Designing an antibody against a DUF982 protein

How does an antibody grip a surface that carries both charges? This site, on a DUF982 domain-containing protein from Rhizobiaceae, sets acidic helical residues near several arginines, with aromatic and aliphatic groups between them. A binder has to pair those charges while covering the nonpolar parts.

The target sequence is MTEADFTWNVPVELELPCGLTRRFLNAYDALDFLDAEWPTRRGPAYERALRLCRNALRGARAAELARSAFIAAADEAGMRQCSNPRKQMVSFLPRARSAVA

The starting antibody Fv is VH: EVQLQESGPSLVKPSQTLSLTCSVTGDSITSHFWSWIRKFPGNKLEYMGYISGAGDVYYHPSLKSRISITRDTSKNQYYLQLNSVTTEDTATYYCARRTYQYWGQGTSVTVSS VL: DIVLTQSPATLSVTPGDSVSLSCRASQSIYRVLHWYQQKSHESPRLLIKYVFIKVSGIPSRFSGSGSGTDFTLSINSVETEDFGMYFCQQREDEPRTFGGGTKLEIK

A model of the two together, with the target as the first chain:
């Protein structure tokens, strides 16, 4: 069993309260963050993410469920999923670039 | 680079309060969870508790009645208080970031009359 | 509390030998088990997290295996720098607990 066997199809990128962006490749990255780096109070979505990330260590199908739960926990905590939308939006939305006035 | 350093007394009398400080550099204590761990004579490690980046605490149940973990974010320090110590609290005390990749050097504390 | 039992307590070997260190949990901890090395007068050093994920900078001769309740740290061709204490730790349930350790010493 290798680290690649547990990698999410699409990484999760979060903007942390400190302003830094953090990238999560799998349930292990998420579990470390939940258990040791969680910056806010812990609500129901956090508890579910913690449980599902632990369960993901049991099988590949559980890995994508854990990803969804982790995103929900981040939403509960006010951490936005970062996909670099500003760069892409500026590239594909010229009108937004010219909205300075 | 993250560095942790324990400080406090090396000798405490029974029934007194053990107070230790962990000074953290290279990282903000609001960004992570921070733990206290102790190592007894005979190499037995015991996880004592943590304080989260949000300030929430967790204490080992066997210590809950006499332990307190607090912090001062302006000094980037967190603290251990252990009340009513006995000779069984003699140990090397470590502070550590909760992922346990970063540990202090440890401070030896003896509880003796 | 989840009890972790490490065996053997002491393992005496010659450099170049390959060894396995055992850690057994009192209940299932799935794969939420970590391994530490502690040399004399040093703080513990995290070697492996989640059974088999090596921390950056850990030599390839170290590997971990197991799941559930039975776990193994393997060192292929022990080097002189590897002697010291080895601890397992579970993070599945609070309080987090450590095993009693295995001392790896030169024969």
């Amino acid at each position: 069993m290798t680290e690649a066997d547990f990698t999410w199809n699409v990484p999760v990128e979060l903007e942390l309260p400190c302003g830094l962006t953090r990238r999560f490749l799998n349930a292990y990255d998420a579990l470390d963050f939940l258990d040791a780096e969680w910056p806010t109070r812990r609500g129901p979505a956090y508890e579910r993410a913690l449980r599902l990330c632990r369960n993901a260590l049991r099988g590949a199908r559980a890995a994508e469920l854990a990803r969804s739960a982790f995103i929900a926990a981040a939403d509960e905590a006010g951490m936005r999923q970062c996909s670099n939308p500003r760069k892409q939006m500026v590239s594909f939305l010229p009108r937004a670039r010219s909205a300075v006035a | 680079e993250v560095q942790l350093q324990e400080s406090g007394p090396s000798l405490v009398k029974p029934s007194q309060t053990l107070s230790l400080t962990c000074s953290v550099t290279g990282d903000s204590i609001t960004s992570h969870f921070w733990s206290w761990i102790r190592k007894f004579p005979g190499n037995k490690l015991e996880y004592m508790g943590y304080i989260s980046g949000a300030g929430d605490v967790y204490y080992h149940p066997s210590l809950k009645s006499r332990i307190s973990i607090t912090r001062d974010t302006s000094k980037n320090q967190y603290y251990l208080q252990l009340n009513s110590v006995t000779t069984e609290d003699t140990a090397t005390y470590y502070c550590a970031r909760r992922t346990y990749q970063y540990w202090g050097q440890g401070t030896s504390v003896t509880v003796s009359s | 509390d989840i009890v972790l039992t490490q065996s053997p307590a002491t393992l005496s070997v010659t450099p170049g030998d390959s060894v396995s260190l055992s850690c057994r949990a009192s209940q299932s901890i799935y794969r939420v088990l970590h391994w530490y090395q502690q040399k004399s007068h040093e703080s513990p050093r995290l070697l492996i997290k989640y059974v088999f994920i090596k921390v950056s900078g850990i030599p390839s001769r170290f590997s971990g295996s197991g799941s559930g309740t039975d776990f193994t740290l393997s060192i292929n061709s022990v080097e002189t720098e590897d002697f010291g204490m080895y601890f397992c730790q579970q993070r599945e349930d609070e309080p987090r607990t450590f095993g009693g350790g295995t001392k790896l010493e030169i024969k």

HC and LC mark the antibody's heavy and light chains, each numbered sequentially; residues without these marks belong to the target. All structures and outcomes come from prediction and may not hold for real binding. Each design is built on the running best, initially the starting antibody, and compared with it.

What happens on changing HC phenylalanine 33 to tyrosine, LC tyrosine 50 to phenylalanine and LC phenylalanine 52 to tryptophan? The modelled interaction gets much weaker, with no reliable placement on the target. HC Phe33 originally lies against Asp35 through Trp38, LC Tyr50 hydrogen-bonds to Asp32, and LC Phe52 touches Thr2 and Phe6. All three stay aromatic, so keeping rings is evidently not enough.

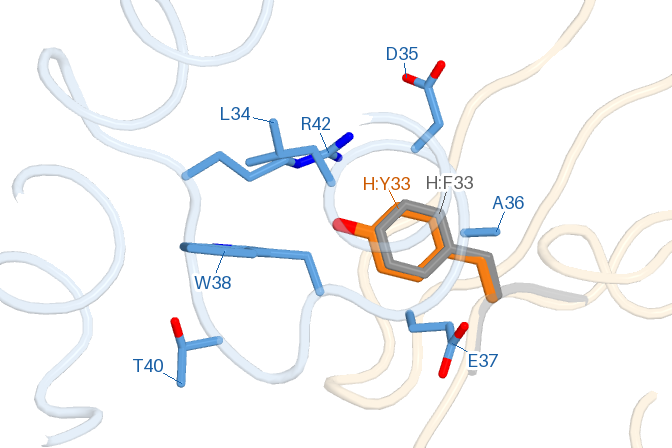
HC phenylalanine 33 to tyrosine, overlaid on the earlier pose near Asp35 through Trp38, with the old side chain gray, the new orange and the target blue. Only one of the repeated predictions is pictured each time, with dashes for its possible hydrogen bonds; the text follows the consensus of the predictions, so the two can differ.

What about HC serine 31 to arginine, HC tyrosine 50 to threonine, LC tyrosine 30 to leucine and LC tyrosine 50 to isoleucine? This design is predicted to bind far worse. HC Ser31 only grazes Glu37, but the tyrosines hydrogen-bond to Arg42, Arg58 and Asp32, respectively. Losing those bonds may explain why no convincing complex forms.

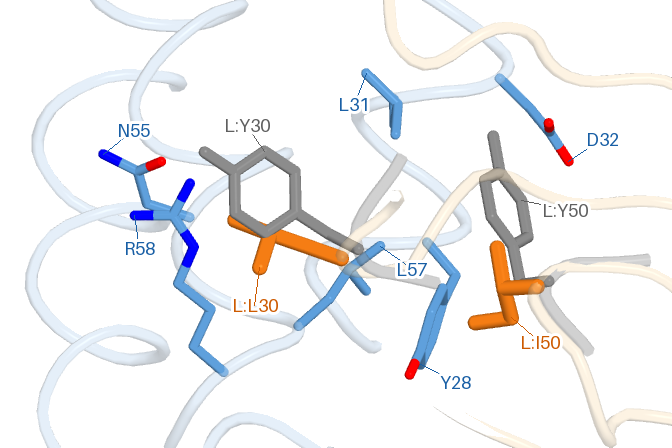
LC tyrosine 50 to isoleucine and tyrosine 30 to leucine, overlaid on the earlier pose near Asp32 and Arg58.

How do HC glycine 53 to lysine, LC tyrosine 30 to leucine and LC phenylalanine 52 to tyrosine fare? The modelled interface deteriorates sharply, leaving the pose uncertain. Leucine cannot keep the hydrogen bond to Arg58, and lysine brings charge beside nonpolar Trp38 and Pro39; either could contribute.

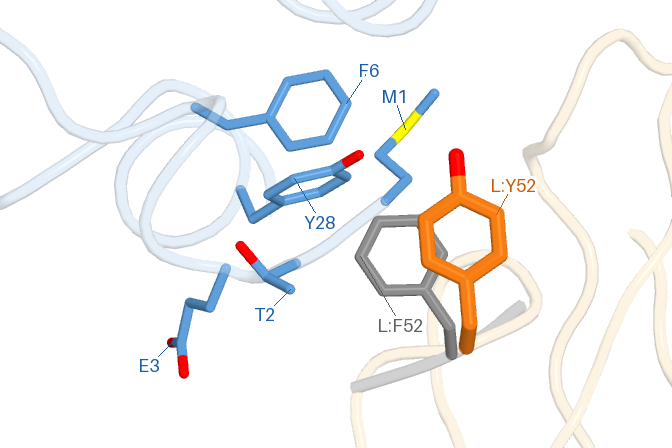
LC phenylalanine 52 to tyrosine, overlaid on the earlier pose near Thr2 and Phe6.

Does it help to change HC phenylalanine 33 to aspartate, HC arginine 98 to phenylalanine, LC tyrosine 30 to phenylalanine and LC tyrosine 50 to tryptophan? No, predicted binding is much worse, and no pose is trustworthy. Aspartate may be repelled by Asp35 and Glu37, while the hydrogen bond from HC Arg98 to the Asp35 backbone loses its donor.

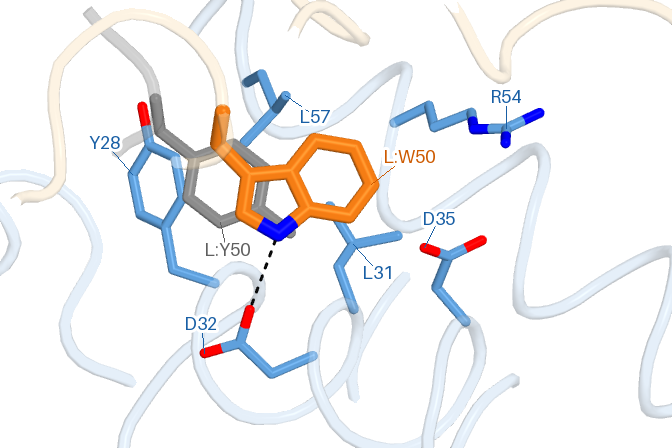
LC tyrosine 50 to tryptophan, with Tyr28, Leu31 and Asp32.

What follows from HC phenylalanine 33 to arginine, with LC valine 32 to methionine, lysine 49 to threonine and phenylalanine 52 to glycine? A far weaker modelled interaction, without a dependable pose. Arginine might seem suited to the acidic helix, but the design gives up a well-packed HC ring and the salt bridge from LC Lys49 to Asp32.

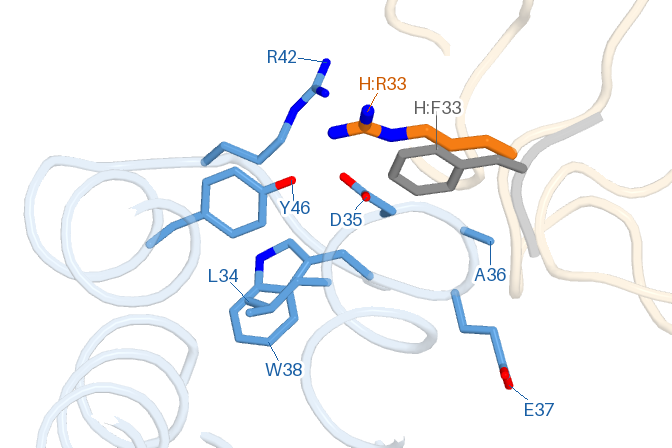
HC phenylalanine 33 to arginine, overlaid on the earlier pose near Asp35 and Glu37.

And HC glycine 53 to asparagine, alanine 54 to serine and threonine 99 to methionine? The modelled interface deteriorates badly. HC Ala54 rests against Thr40, and the other two original residues hardly reach the target. These modest contacts do not explain why the pose becomes unreliable.

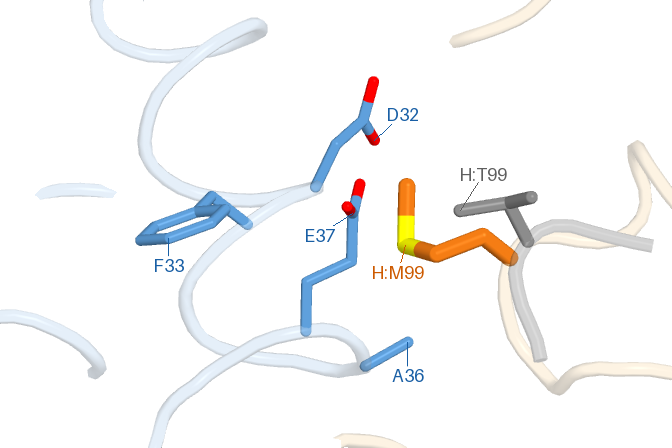
HC threonine 99 to methionine, with Asp32, Ala36 and Glu37.

What comes of LC tyrosine 30 to glutamate, tyrosine 50 to aspartate and arginine 96 to tyrosine? The antibody is predicted to bind much worse and cannot be placed with confidence. Glutamate could in principle pair with Arg58, but aspartate puts a negative charge where a ring covered Tyr28, Leu31 and acidic Asp32.

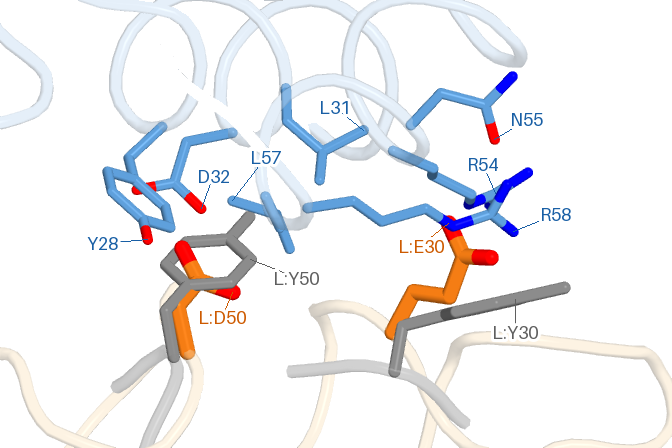
LC tyrosine 50 to aspartate and tyrosine 30 to glutamate, overlaid on the earlier pose near Asp32 and Arg58.

How does HC tyrosine 50 to glutamate work with HC threonine 99 to phenylalanine? The modelled interaction gets far weaker, and the pose is unresolved. Glutamate complements Arg42 in charge but lacks the ring that lay against it, and phenylalanine may crowd the space near Ala36.

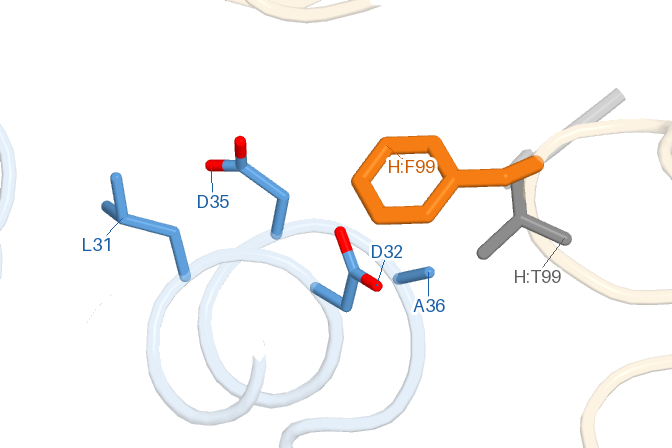
HC threonine 99 to phenylalanine, with Asp35 and Ala36.

What if HC phenylalanine 33 goes to isoleucine, LC tyrosine 30 to lysine and LC tyrosine 50 to phenylalanine? Predicted binding is far worse, with no credible pose. Isoleucine lacks the flat face that met Asp35 through Trp38, lysine may repel Arg58, and phenylalanine has no hydroxyl for Asp32. Their effects cannot be separated.

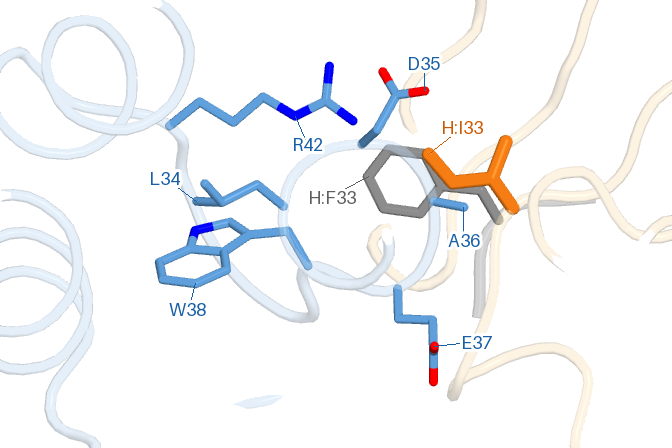
HC phenylalanine 33 to isoleucine, with Asp35 through Trp38.

What do HC serine 31 to glycine, HC tyrosine 50 to arginine and LC lysine 49 to glutamine do? The modelled interface deteriorates severely and its geometry becomes uncertain. Charge is a plausible cause, since the new arginine would face Arg42 and glutamine cannot form a salt bridge with Asp32.

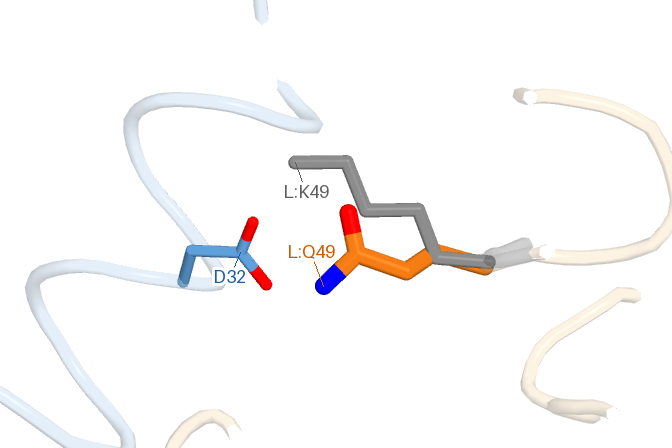
LC lysine 49 to glutamine, overlaid on the earlier pose near Asp32.

How about HC aspartate 56 to tryptophan, with LC arginine 31 to tyrosine, phenylalanine 52 to glycine and arginine 91 to tyrosine? The modelled interaction is much weaker, and no firm pose emerges. Removing the salt bridge from HC Asp56 to Arg41 may matter, as may replacing LC Arg31, which hydrogen-bonds to the Leu57 backbone. None of the mutations so far is kept.

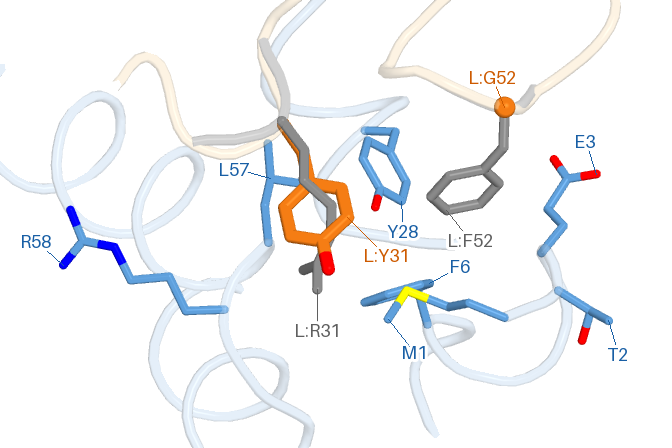
LC arginine 31 to tyrosine and phenylalanine 52 to glycine, overlaid on the earlier pose near Met1, Phe6 and Leu57.

What is the effect of HC glycine 53 to valine and LC arginine 96 to leucine? The modelled interface improves, making this the running best. Where glycine scarcely met the target, valine nestles against Glu37, Trp38 and Pro39, and LC Ile53 also reaches Glu3. Leucine gives up the salt bridge to Asp35 and makes no steady contact, though LC Arg91 now pairs with that acid. The compact nonpolar valine plausibly helps, but neither mutation is tested alone.

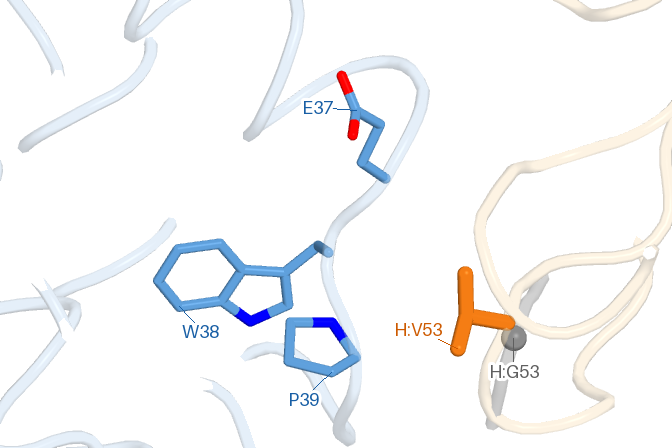
HC glycine 53 to valine, with Glu37, Trp38 and Pro39.

What happens with HC serine 31 to alanine and HC tyrosine 50 to glutamate? The design is predicted to bind far worse, with no assured pose, and is dropped. HC Ser31 barely meets Glu37, so suspicion falls on replacing the tyrosine that hydrogen-bonds to Arg42.

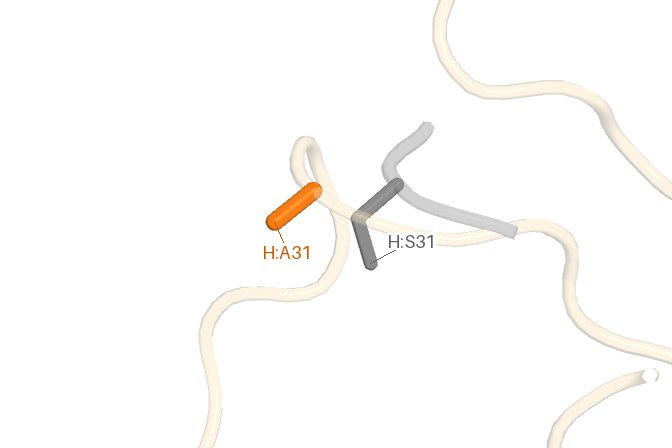
HC serine 31 to alanine, with no target residue close enough to draw.

What about LC phenylalanine 52 to lysine, isoleucine 53 to glutamine, arginine 91 to lysine and glutamate 92 to tryptophan? The modelled interaction gets stronger, and all four carry forward. LC Trp92 lies against Arg54 in place of a salt bridge, a pairing that can suit a ring and a cation. LC Gln53 keeps contact with Tyr28, and LC Arg31 trades packing on Leu57 for Phe6. Yet LC Lys52 loses most of the old ring's contacts and LC Lys91 only brushes Asp35, so the contacts do not fully explain the gain.

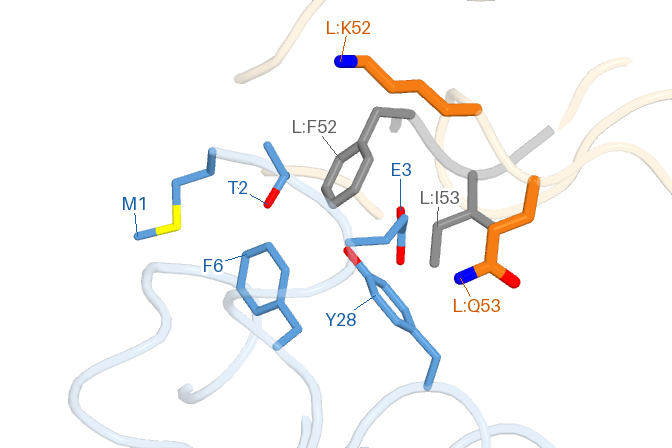
LC phenylalanine 52 to lysine and isoleucine 53 to glutamine, with Met1, Phe6 and Tyr28.

How do HC phenylalanine 33 to proline, HC arginine 98 to isoleucine, LC valine 32 to isoleucine and LC tryptophan 92 to arginine fare? The modelled interface deteriorates greatly, losing any reliable pose, and the running best stands. Both original HC residues grip Asp35 and Ala36. Proline lacks a backbone hydrogen to donate, isoleucine has no polar side chain, and the new arginine may repel Arg54.

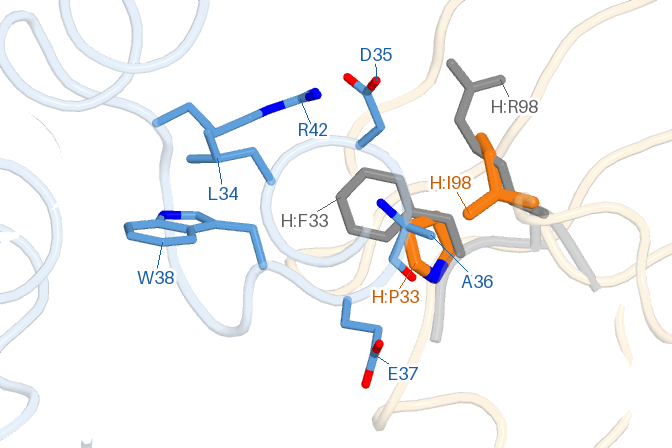
HC phenylalanine 33 to proline and arginine 98 to isoleucine, overlaid on the earlier pose near Asp35 and Ala36.

What results from HC aspartate 56 to glutamate, tyrosine 100 to leucine and glutamine 101 to aspartate? This design is predicted to bind better and becomes the running best. HC Asp56 by now barely reaches Arg41 and Arg42, whereas glutamate, one carbon longer, forms salt bridges with both. LC Trp92 also gains a backbone hydrogen bond with Arg54. The other two positions make no steady target contact before or after, so the longer reach is the likely, though unisolated, cause.

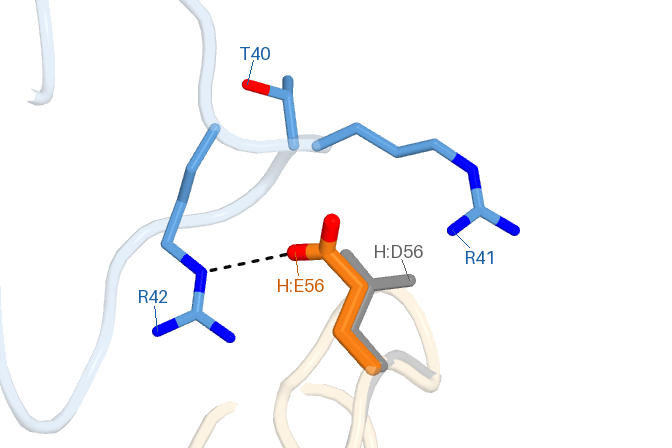
HC aspartate 56 to glutamate, with Thr40, Arg41 and Arg42.

That design is the best overall, with a confidently modelled interface and far better predicted binding than the start. Its sequence is VH: EVQLQESGPSLVKPSQTLSLTCSVTGDSITSHFWSWIRKFPGNKLEYMGYISVAGEVYYHPSLKSRISITRDTSKNQYYLQLNSVTTEDTATYYCARRTLDYWGQGTSVTVSS VL: DIVLTQSPATLSVTPGDSVSLSCRASQSIYRVLHWYQQKSHESPRLLIKYVKQKVSGIPSRFSGSGSGTDFTLSINSVETEDFGMYFCQQKWDEPLTFGGGTKLEIK

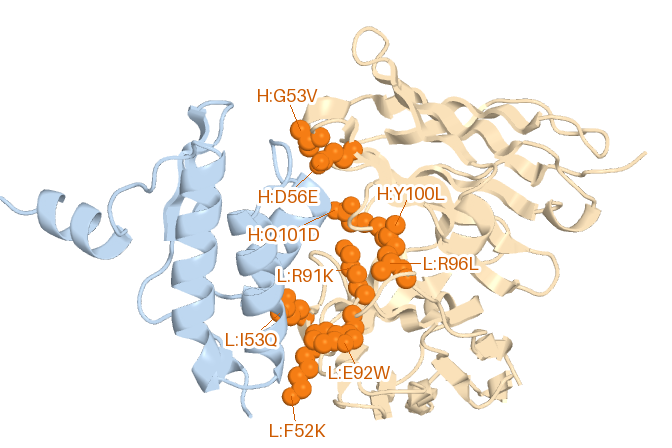
The whole final complex, with the target pale blue, the antibody pale orange and the changed side chains as orange spheres.

So what does this target want? The predictions favor HC Phe33 against Asp35 through Trp38, with a compact nonpolar HC Val53 beside Trp38 and Pro39. They favor positive partners for the acids: LC Lys49 for Asp32, HC Arg98 and LC Lys91 for Asp35, and LC Arg31 for Glu3. The Arg41 and Arg42 loop suits a long acid, HC Glu56, with HC Tyr50 hydrogen-bonding to Arg42. Rings cover the remainder: LC Tyr30 on Arg58, LC Trp92 on Arg54, and LC Tyr50 on Tyr28, with its hydroxyl at Asp32.

The predictions argue against facing like charges and against replacing HC Phe33 or these three tyrosines, even where a new charge looks complementary. LC Arg96 and Phe52 appear replaceable. Because every design combines mutations, these preferences remain inferences.